The target was PLAUR isoform 7.

Target sequence: MGHPPLLPLLLLLHTCVPASWGLRCMQCKTNGDCRVEECALGQDLCRTTIVRMWEEGEELELVEKSCTHSEKTNRTLSYRTGLKITSLTEVVCGLDLCNQGNSGE

Starting nanobody, numbered sequentially along its chain: QVQLVESVGGLVQPGDSLRLSCAASGPSSRLYAMAWFRQVPGKEREFVSHILGRRYISYADSVEGRFTISRDSAKRTVYLQMNTLAPEDTAAYYCAASTRSGANWYNDEDLISWGQGTLVTVSS

Predicted complex (target, then binder):
Amino acid sequence: MGHPPLLPLLLLLHTCVPASWGLRCMQCKTNGDCRVEECALGQDLCRTTIVRMWEEGEELELVEKSCTHSEKTNRTLSYRTGLKITSLTEVVCGLDLCNQGNSGE
Amino acid sequence: QVQLVESVGGLVQPGDSLRLSCAASGPSSRLYAMAWFRQVPGKEREFVSHILGRRYISYADSVEGRFTISRDSAKRTVYLQMNTLAPEDTAAYYCAASTRSGANWYNDEDLISWGQGTLVTVSS
């Protein structure tokens, strides 16, 4: 009880207030069409999902972005379906608009 | 630099079909993605469809079920079969191509080649 730092408490209250100032993430379709998404309550992370596909000497990459649930963590999966190899990589981050491109956008 | 040459468009009646083609030429022979966009004067360029690799295809909601994108086996020509054309399909149609393995048609313009556009007019 001898450790009630006012600043951490205020940060917790600030981050826990839902309302119109919740987390914002980029929401992007695989064609690159992006918009800013205001996340719903319980969606405290932004994601970037990259699917790479290798088939018959061709390599293809798809990227999606959106808000996601706070329980999500970074992950990588790989699997083979016939002659096709697919790799999925998902990265999450917890800061406002953190899943947009670099500073050059 | 890849150059894209689109087929001649046309003037058609509502309900008609039209097929556009777009052939790529130039020093880069590896085209991972090809797409069709369209633009009505005074409006923003609108995504119509893309094909990534051989088979990963997406359509705008406004054309799904009526338009079909396809690509030749050499992957240097993309086609757009437009069926059941309506006056709202009147636009300049642009072919696009990307040499990157992932296509981002909106934010990476220095890696995207665009055709000159071809006019399709559907009479009202």

Nothing here was measured in a lab; the structures and the outcomes alike are computer predictions.

## Candidate 1: positions 102, 104 and 106

We began in the binder's CDR3 with Gly102→His, Asn104→Ser and Tyr106→Ser. If I had to sum up the prediction in a word, it'd be worse. Tyr106 had rested against target Asn31, Gly32 and Asp33, Asn104 against target Gly32, and Gly102 had grazed target Glu61. Afterward, the binder could not be placed reliably. Serine offers little of a ring's packing surface, which may have mattered, but the edits came together.

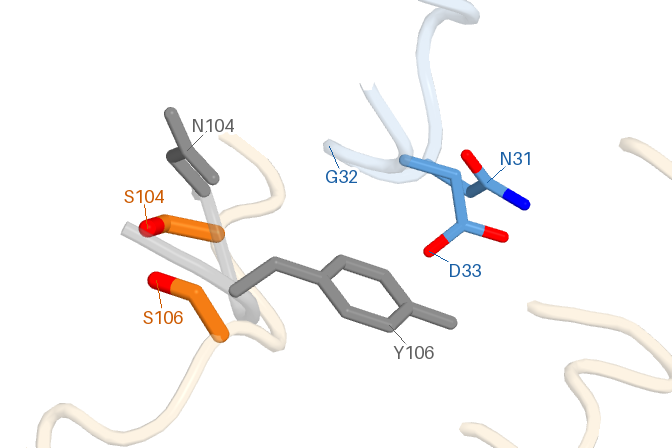
Tyr106→Ser and Asn104→Ser near target Asn31, Gly32 and Asp33, with old side chains in gray, new ones in orange and target residues in blue. Each close-up shows one of several predicted models, with close polar atoms joined by dashes; the discussion ignores those that don't recur across predictions.

## Candidate 2: positions 101 and 104

Next came Ser101→Val and Asn104→Thr. Our calculations indicated that the pair disfavored complex formation. Binder Ser101 had hydrogen-bonded to target Glu61, backbone to backbone. Valine and threonine both branch close to the main chain and might have cramped the loop, though there was no dependable pose to check.

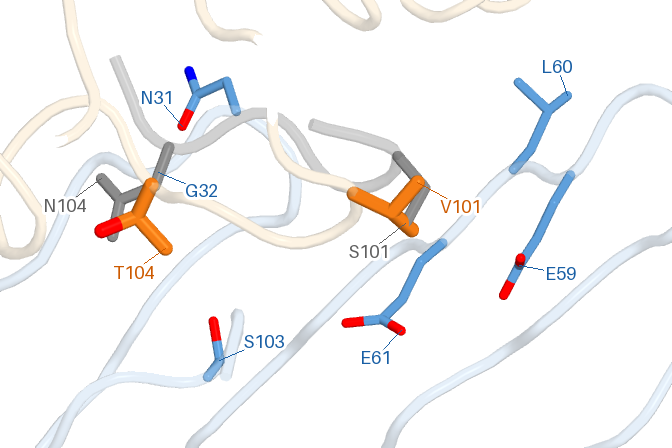
Ser101→Val and Asn104→Thr near target Asn31, Gly32 and Glu61.

## Candidate 3: positions 104 and 106

With Asn104→Ser and Tyr106→Asp in place, predicted binding fell. The position of the complex again became uncertain. Aspartate would replace a broad ring with a small negative group near target Asp33, plausibly a poor match, although the serine could also have contributed.

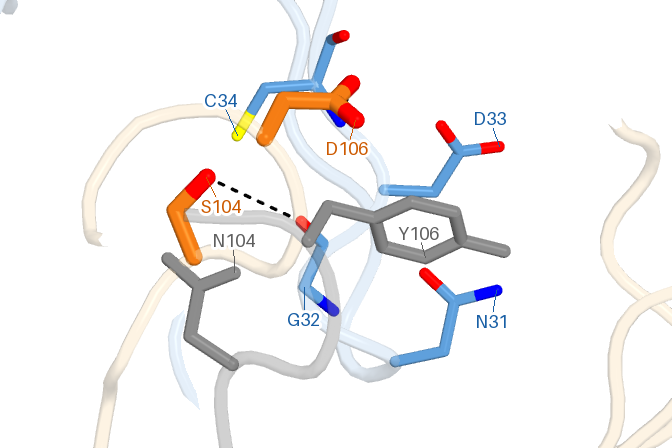
Tyr106→Asp and Asn104→Ser beside target Asn31, Gly32 and Asp33.

## Candidate 4: positions 31, 101 and 104

We assessed Leu31→Ile in CDR1 together with Ser101→Pro and Asn104→Gln; the binder was predicted to underperform the current lead, still the starting design. No convincing pose emerged. Binder Leu31 had made no lasting contact, whereas Ser101 had paired with the target's backbone. Proline restricts the main chain and lacks an amide hydrogen, making it a reasonable suspect.

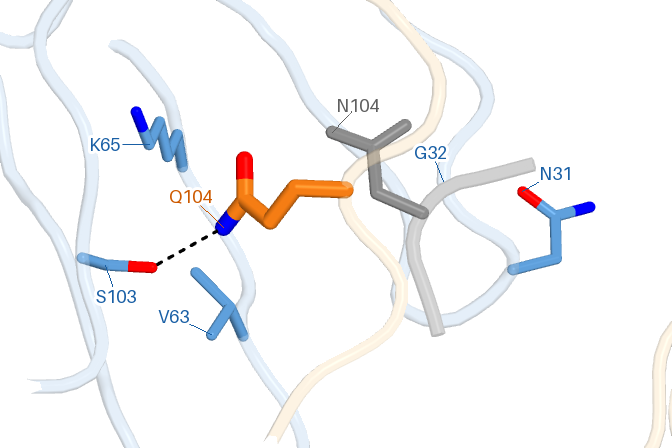
Asn104→Gln with target Asn31, Gly32 and Val63.

## Candidate 5: position 101

The Ser101→Asn variant was a keeper, predicted to bind better. Where serine had paired only with target Glu61, asparagine hydrogen-bonded to the backbone of target Glu59 and Glu61 and packed against Leu60 and Glu61. Its longer polar side chain seemed to suit the exposed edge of that strand.

Elsewhere, binder Arg55 met target Glu55, while binder Arg54 lost its salt bridge to target Glu56 and binder Tyr106 slipped off target Asn31. This became the current lead.

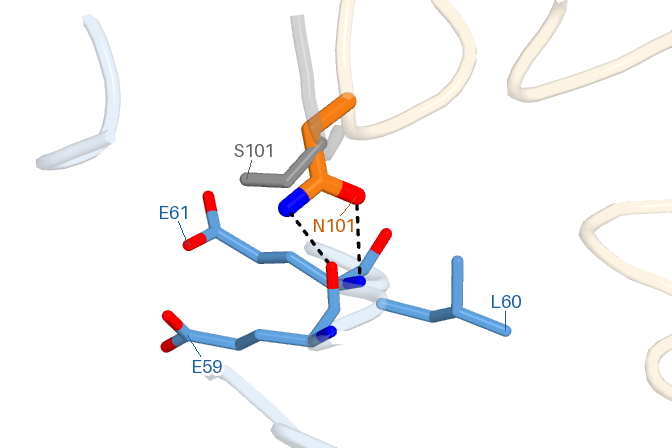
Ser101→Asn alongside target Glu59, Leu60 and Glu61.

## Candidate 6: positions 58, 101 and 102

Engineered into the current lead, Ser58→Glu in CDR2, Asn101→Arg and Gly102→Arg roughly preserved predicted binding. The binder's new Glu58 hydrogen-bonded to target Thr30. Its Arg102 packed on target Glu61 and Val63, formed a salt bridge with Glu61 and hydrogen-bonded to the backbone of target Ser103.

However, binder Arg101 lay against target Glu59 without asparagine's hydrogen bonds, and binder Arg30 and Arg55 lost contacts with target Glu58 and Glu55, respectively. Gains and losses may have canceled. The current lead stayed.

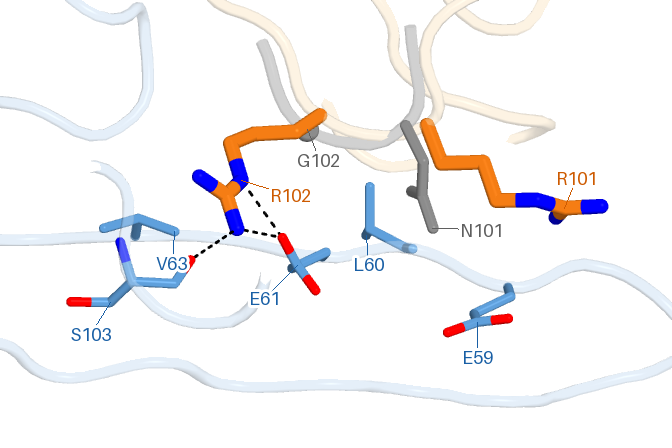
Asn101→Arg and Gly102→Arg with target Glu59, Glu61, Val63 and Ser103.

## Candidate 7: positions 29, 101 and 102

Here Asn101→Arg and Gly102→Arg came with Ser29→Leu in CDR1. In a word, the prediction was better. Binder Arg101 packed on target Glu59 and this time paired with the backbone of Glu61. Binder Arg102 again covered target Glu61 and Val63, forming the salt bridge that glycine could not.

Long, positive side chains make sense on such an acidic strand. Still, I couldn't credit the arginines alone, since they had just appeared in a neutral candidate. Binder position 29 had no persistent contact before or after. All three edits were carried forward.

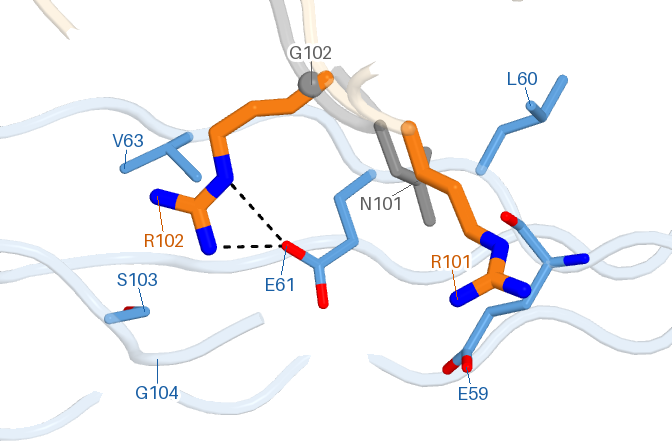
Asn101→Arg and Gly102→Arg along target Glu59, Leu60, Glu61 and Val63.

## Candidate 8: positions 53, 103 and 106

Our calculations indicated that Gly53→Ile in CDR2, with Ala103→Asn and Tyr106→Glu, strongly disfavored complex formation. Binder Gly53 had brushed target Leu60, and binder Ala103 had sat lightly against target Thr30, Asn31, Gly32 and Glu61. The variant had no trustworthy pose. Larger residues may have crowded those spots, while glutamate at 106 would again put negative charge near target Asp33.

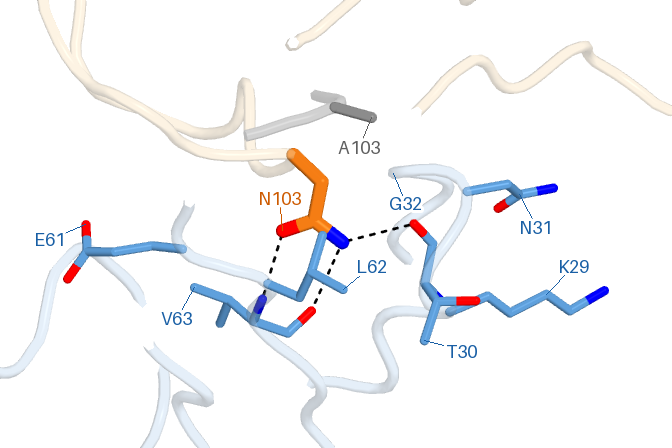
Ala103→Asn among target Thr30, Asn31, Gly32 and Glu61.

## Candidate 9: positions 32 and 108

With Tyr32→Phe in CDR1 and Asp108→Asn in CDR3, predicted binding fell sharply. Binder Tyr32 had packed on target Glu58 and Leu60, while Asp108 had no regular partner on the target. Removing just a hydroxyl and a charge left the binder without a reliable placement, which the earlier contacts did not explain.

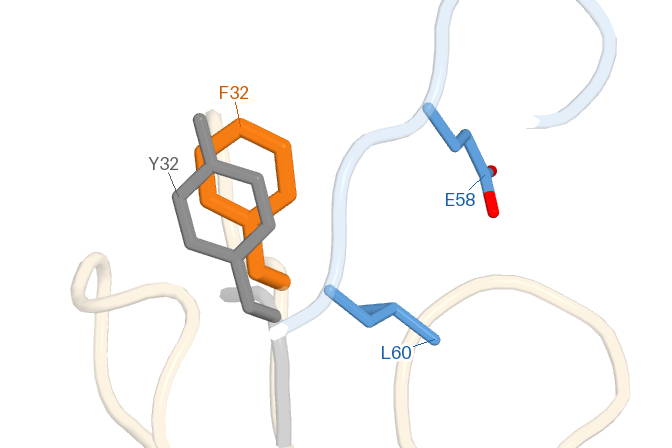
Tyr32→Phe beside target Glu58 and Leu60.

## Candidate 10: positions 52, 56 and 100

We assessed Leu52→Ile and Tyr56→Gln in CDR2 with Arg100→His in CDR3; the binder was predicted to fall far short of the current lead. The pose moved. Binder Ile52 kept target Leu62 but lost Leu60. Binder Tyr56 had covered target Met53, Glu55 and Leu60 and hydrogen-bonded to Glu55, whereas glutamine touched only Met53 and Leu62.

Binder His100 also lacked arginine's hydrogen bond to the backbone of target Ser103. Poorer coverage of the hydrophobic patch probably hurt, but no edit was isolated.

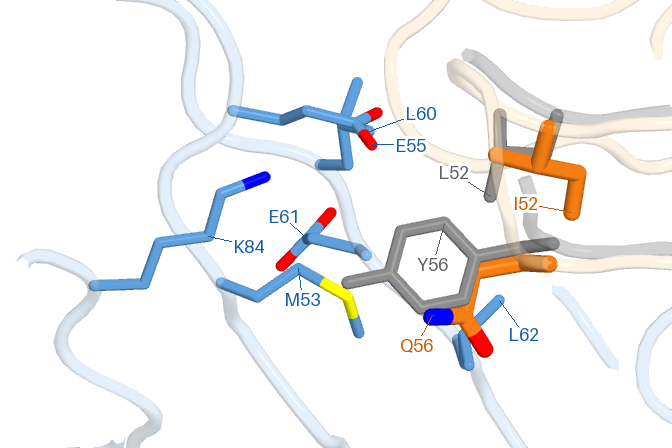
Tyr56→Gln and Leu52→Ile facing target Met53, Glu55, Leu60 and Leu62.

## Candidate 11: position 32

The Tyr32→Phe variant, on its own, gave no real predicted gain or loss. Phenylalanine packed on target Glu58 and Leu60 as tyrosine had, so the hydroxyl looked dispensable. New salt bridges elsewhere, including binder Arg100 with target Glu105, brought no net benefit, and the current lead stayed. This pointed the blame for candidate 9 toward Asp108→Asn or the combination.

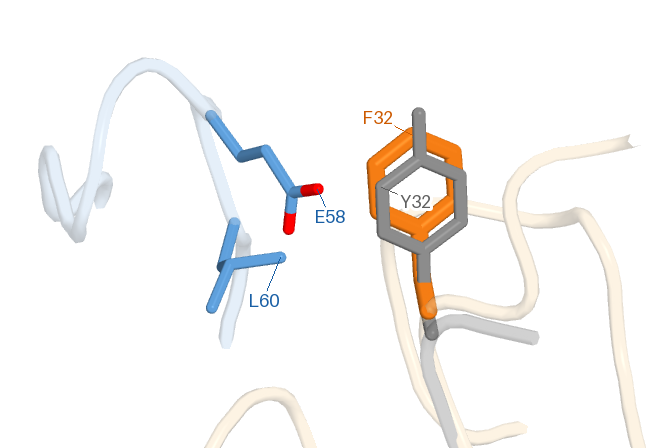
Tyr32→Phe with target Glu58 and Leu60.

## Candidate 12: positions 99, 102 and 104

Engineered into the current lead's CDR3, Thr99→Asp, Arg102→Ser and Asn104→Gln greatly loosened predicted binding. Binder Ser102 still touched target Glu61 but lost the salt bridge and the packing on Val63. Binder Gln104 left the target's Asn31–Gly32 region for Val63 and the backbone of Ser103, while position 99 stayed out of contact.

The pose shifted, and binder Trp105 lost its backbone hydrogen bond and packing with target Asn31. I suspected that CDR3 had lost its anchoring on both sides.

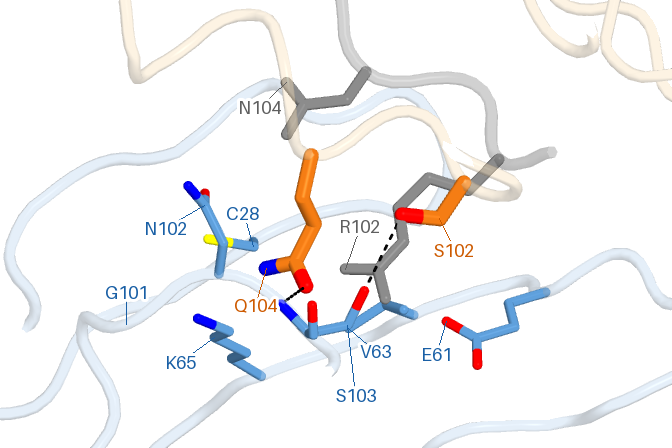
Arg102→Ser and Asn104→Gln near target Glu61, Val63 and Ser103.

## Candidate 13: positions 58 and 100

For Ser58→Glu with Arg100→Lys, the one-word prediction was worse. Binder Glu58 again reached target Thr30, and binder Tyr56 traded target Leu60 for Leu62. Lysine kept the positive charge but lost arginine's hydrogen bond to the backbone of target Ser103. That suggested arginine's reach and shape mattered, though the edits were not separated.

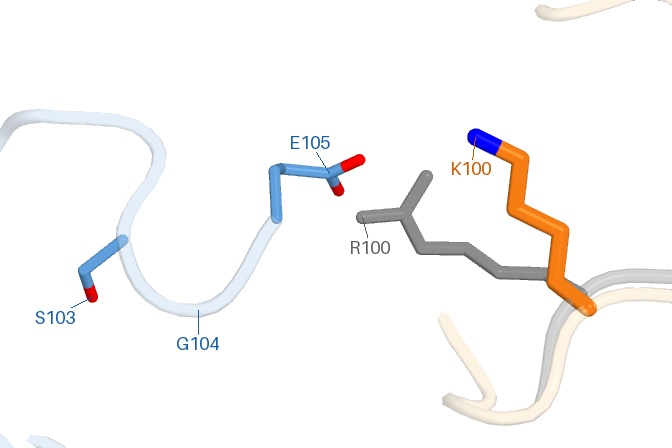
Arg100→Lys near target Ser103, Gly104 and Glu105.

## Candidate 14: positions 32, 58 and 111

Our calculations indicated that Tyr32→Phe, Ser58→Glu and CDR3's Leu111→Ile together favored complex formation. Binder Glu58 supplied the hydrogen bond to target Thr30 that the shorter serine had not made. Binder Phe32 held target Leu60 but let go of target Glu58, and position 111 remained out of contact.

In the binder's CDR2, Arg54 gained a backbone hydrogen bond to target Glu58, and Tyr56 picked up target Leu62 as Leu52 released Leu60 and Leu62. The first two edits had appeared before without a gain, so the credit belonged to the set, which became the current lead.

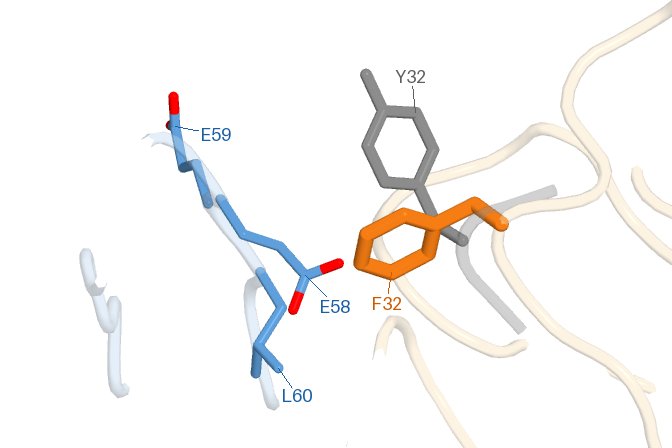
Tyr32→Phe near target Glu58, Glu59 and Leu60.

## Candidate 15: positions 31 and 99

With Leu31→Ile and Thr99→Asp in place, predicted binding rose. Neither binder position touched the target consistently before or after, so contacts offered no explanation; an effect on loop shape was only a guess. Both edits were kept. Each had appeared in a losing candidate, a reminder that a group's result need not apply to every member.

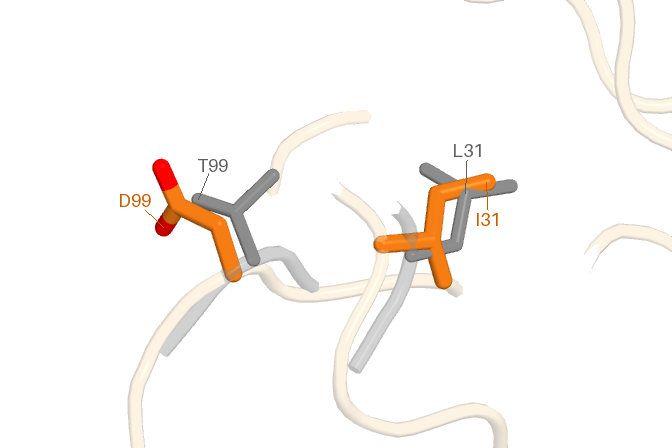
Leu31→Ile and Thr99→Asp, with no target residue close enough to be drawn.

## Candidate 16: positions 32, 56 and 106

The variant with Phe32→Leu, Tyr56→Asn and Tyr106→Gly was one to drop, predicted to bind far worse. Binder Phe32 had packed on target Glu58 and Leu60, Tyr56 on target Met53, Leu60 and Leu62, and Tyr106 on target Asn31 through Asp33. With all those rings gone, no credible pose remained, probably because so much packing surface vanished at once.

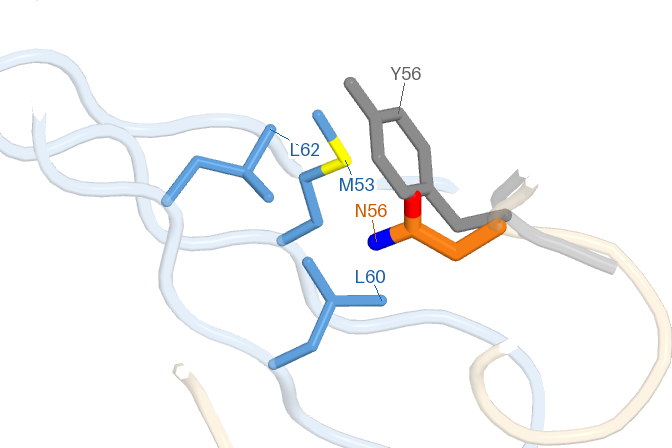
Tyr56→Asn, laid onto the earlier design's pose, with target Met53, Leu60 and Leu62.

## What the predictions favored

The best design was candidate 15, predicted to bind far better than the start, with a confidently modelled interface. It carried Ser29→Leu, Leu31→Ile, Tyr32→Phe, Ser58→Glu, Thr99→Asp, Ser101→Arg, Gly102→Arg and Leu111→Ile.

Final sequence: QVQLVESVGGLVQPGDSLRLSCAASGPSLRIFAMAWFRQVPGKEREFVSHILGRRYIEYADSVEGRFTISRDSAKRTVYLQMNTLAPEDTAAYYCAASDRRRANWYNDEDIISWGQGTLVTVSS

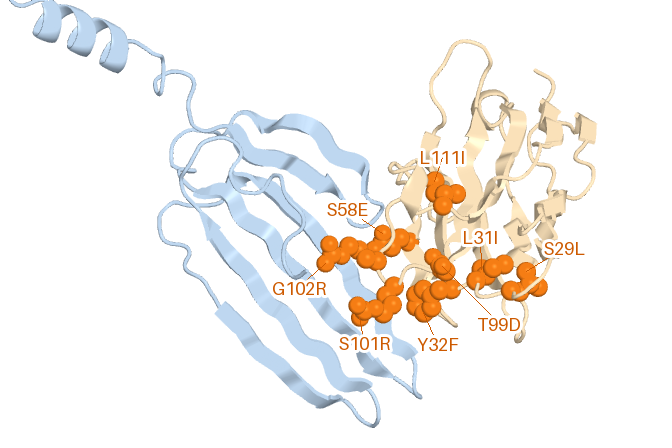
The final complex, with the target in pale blue, the binder in pale orange and the side chains that differ from the start as orange spheres.

So what did this target want? First, the predictions favored positive charge along its acidic stretch. Binder Arg54, Arg55 and Lys75 met target Glu55, Glu56 and Glu58, while binder Arg101 and Arg102 formed salt bridges with target Glu59 and Glu61. Position 101 also paired with the strand's backbone, and asparagine had suited it too.

Second, they favored aromatic cover for target Met53, Leu60 and Leu62, supplied by binder Tyr56 and, at Leu60, by phenylalanine or tyrosine at 32. Third, they favored a close fit around target Asn31 through Asp33, from binder Phe47, His50, Asn104, Trp105 and Tyr106, with binder Glu58 reaching target Thr30.

The warnings all came from combined edits, so I would hold them loosely. The predictions argued against small or acidic replacements for binder Tyr106, losing the ring at 56, valine or proline at 101, added bulk at 53 and 103, and replacing Arg100, Asn104 or Asp108.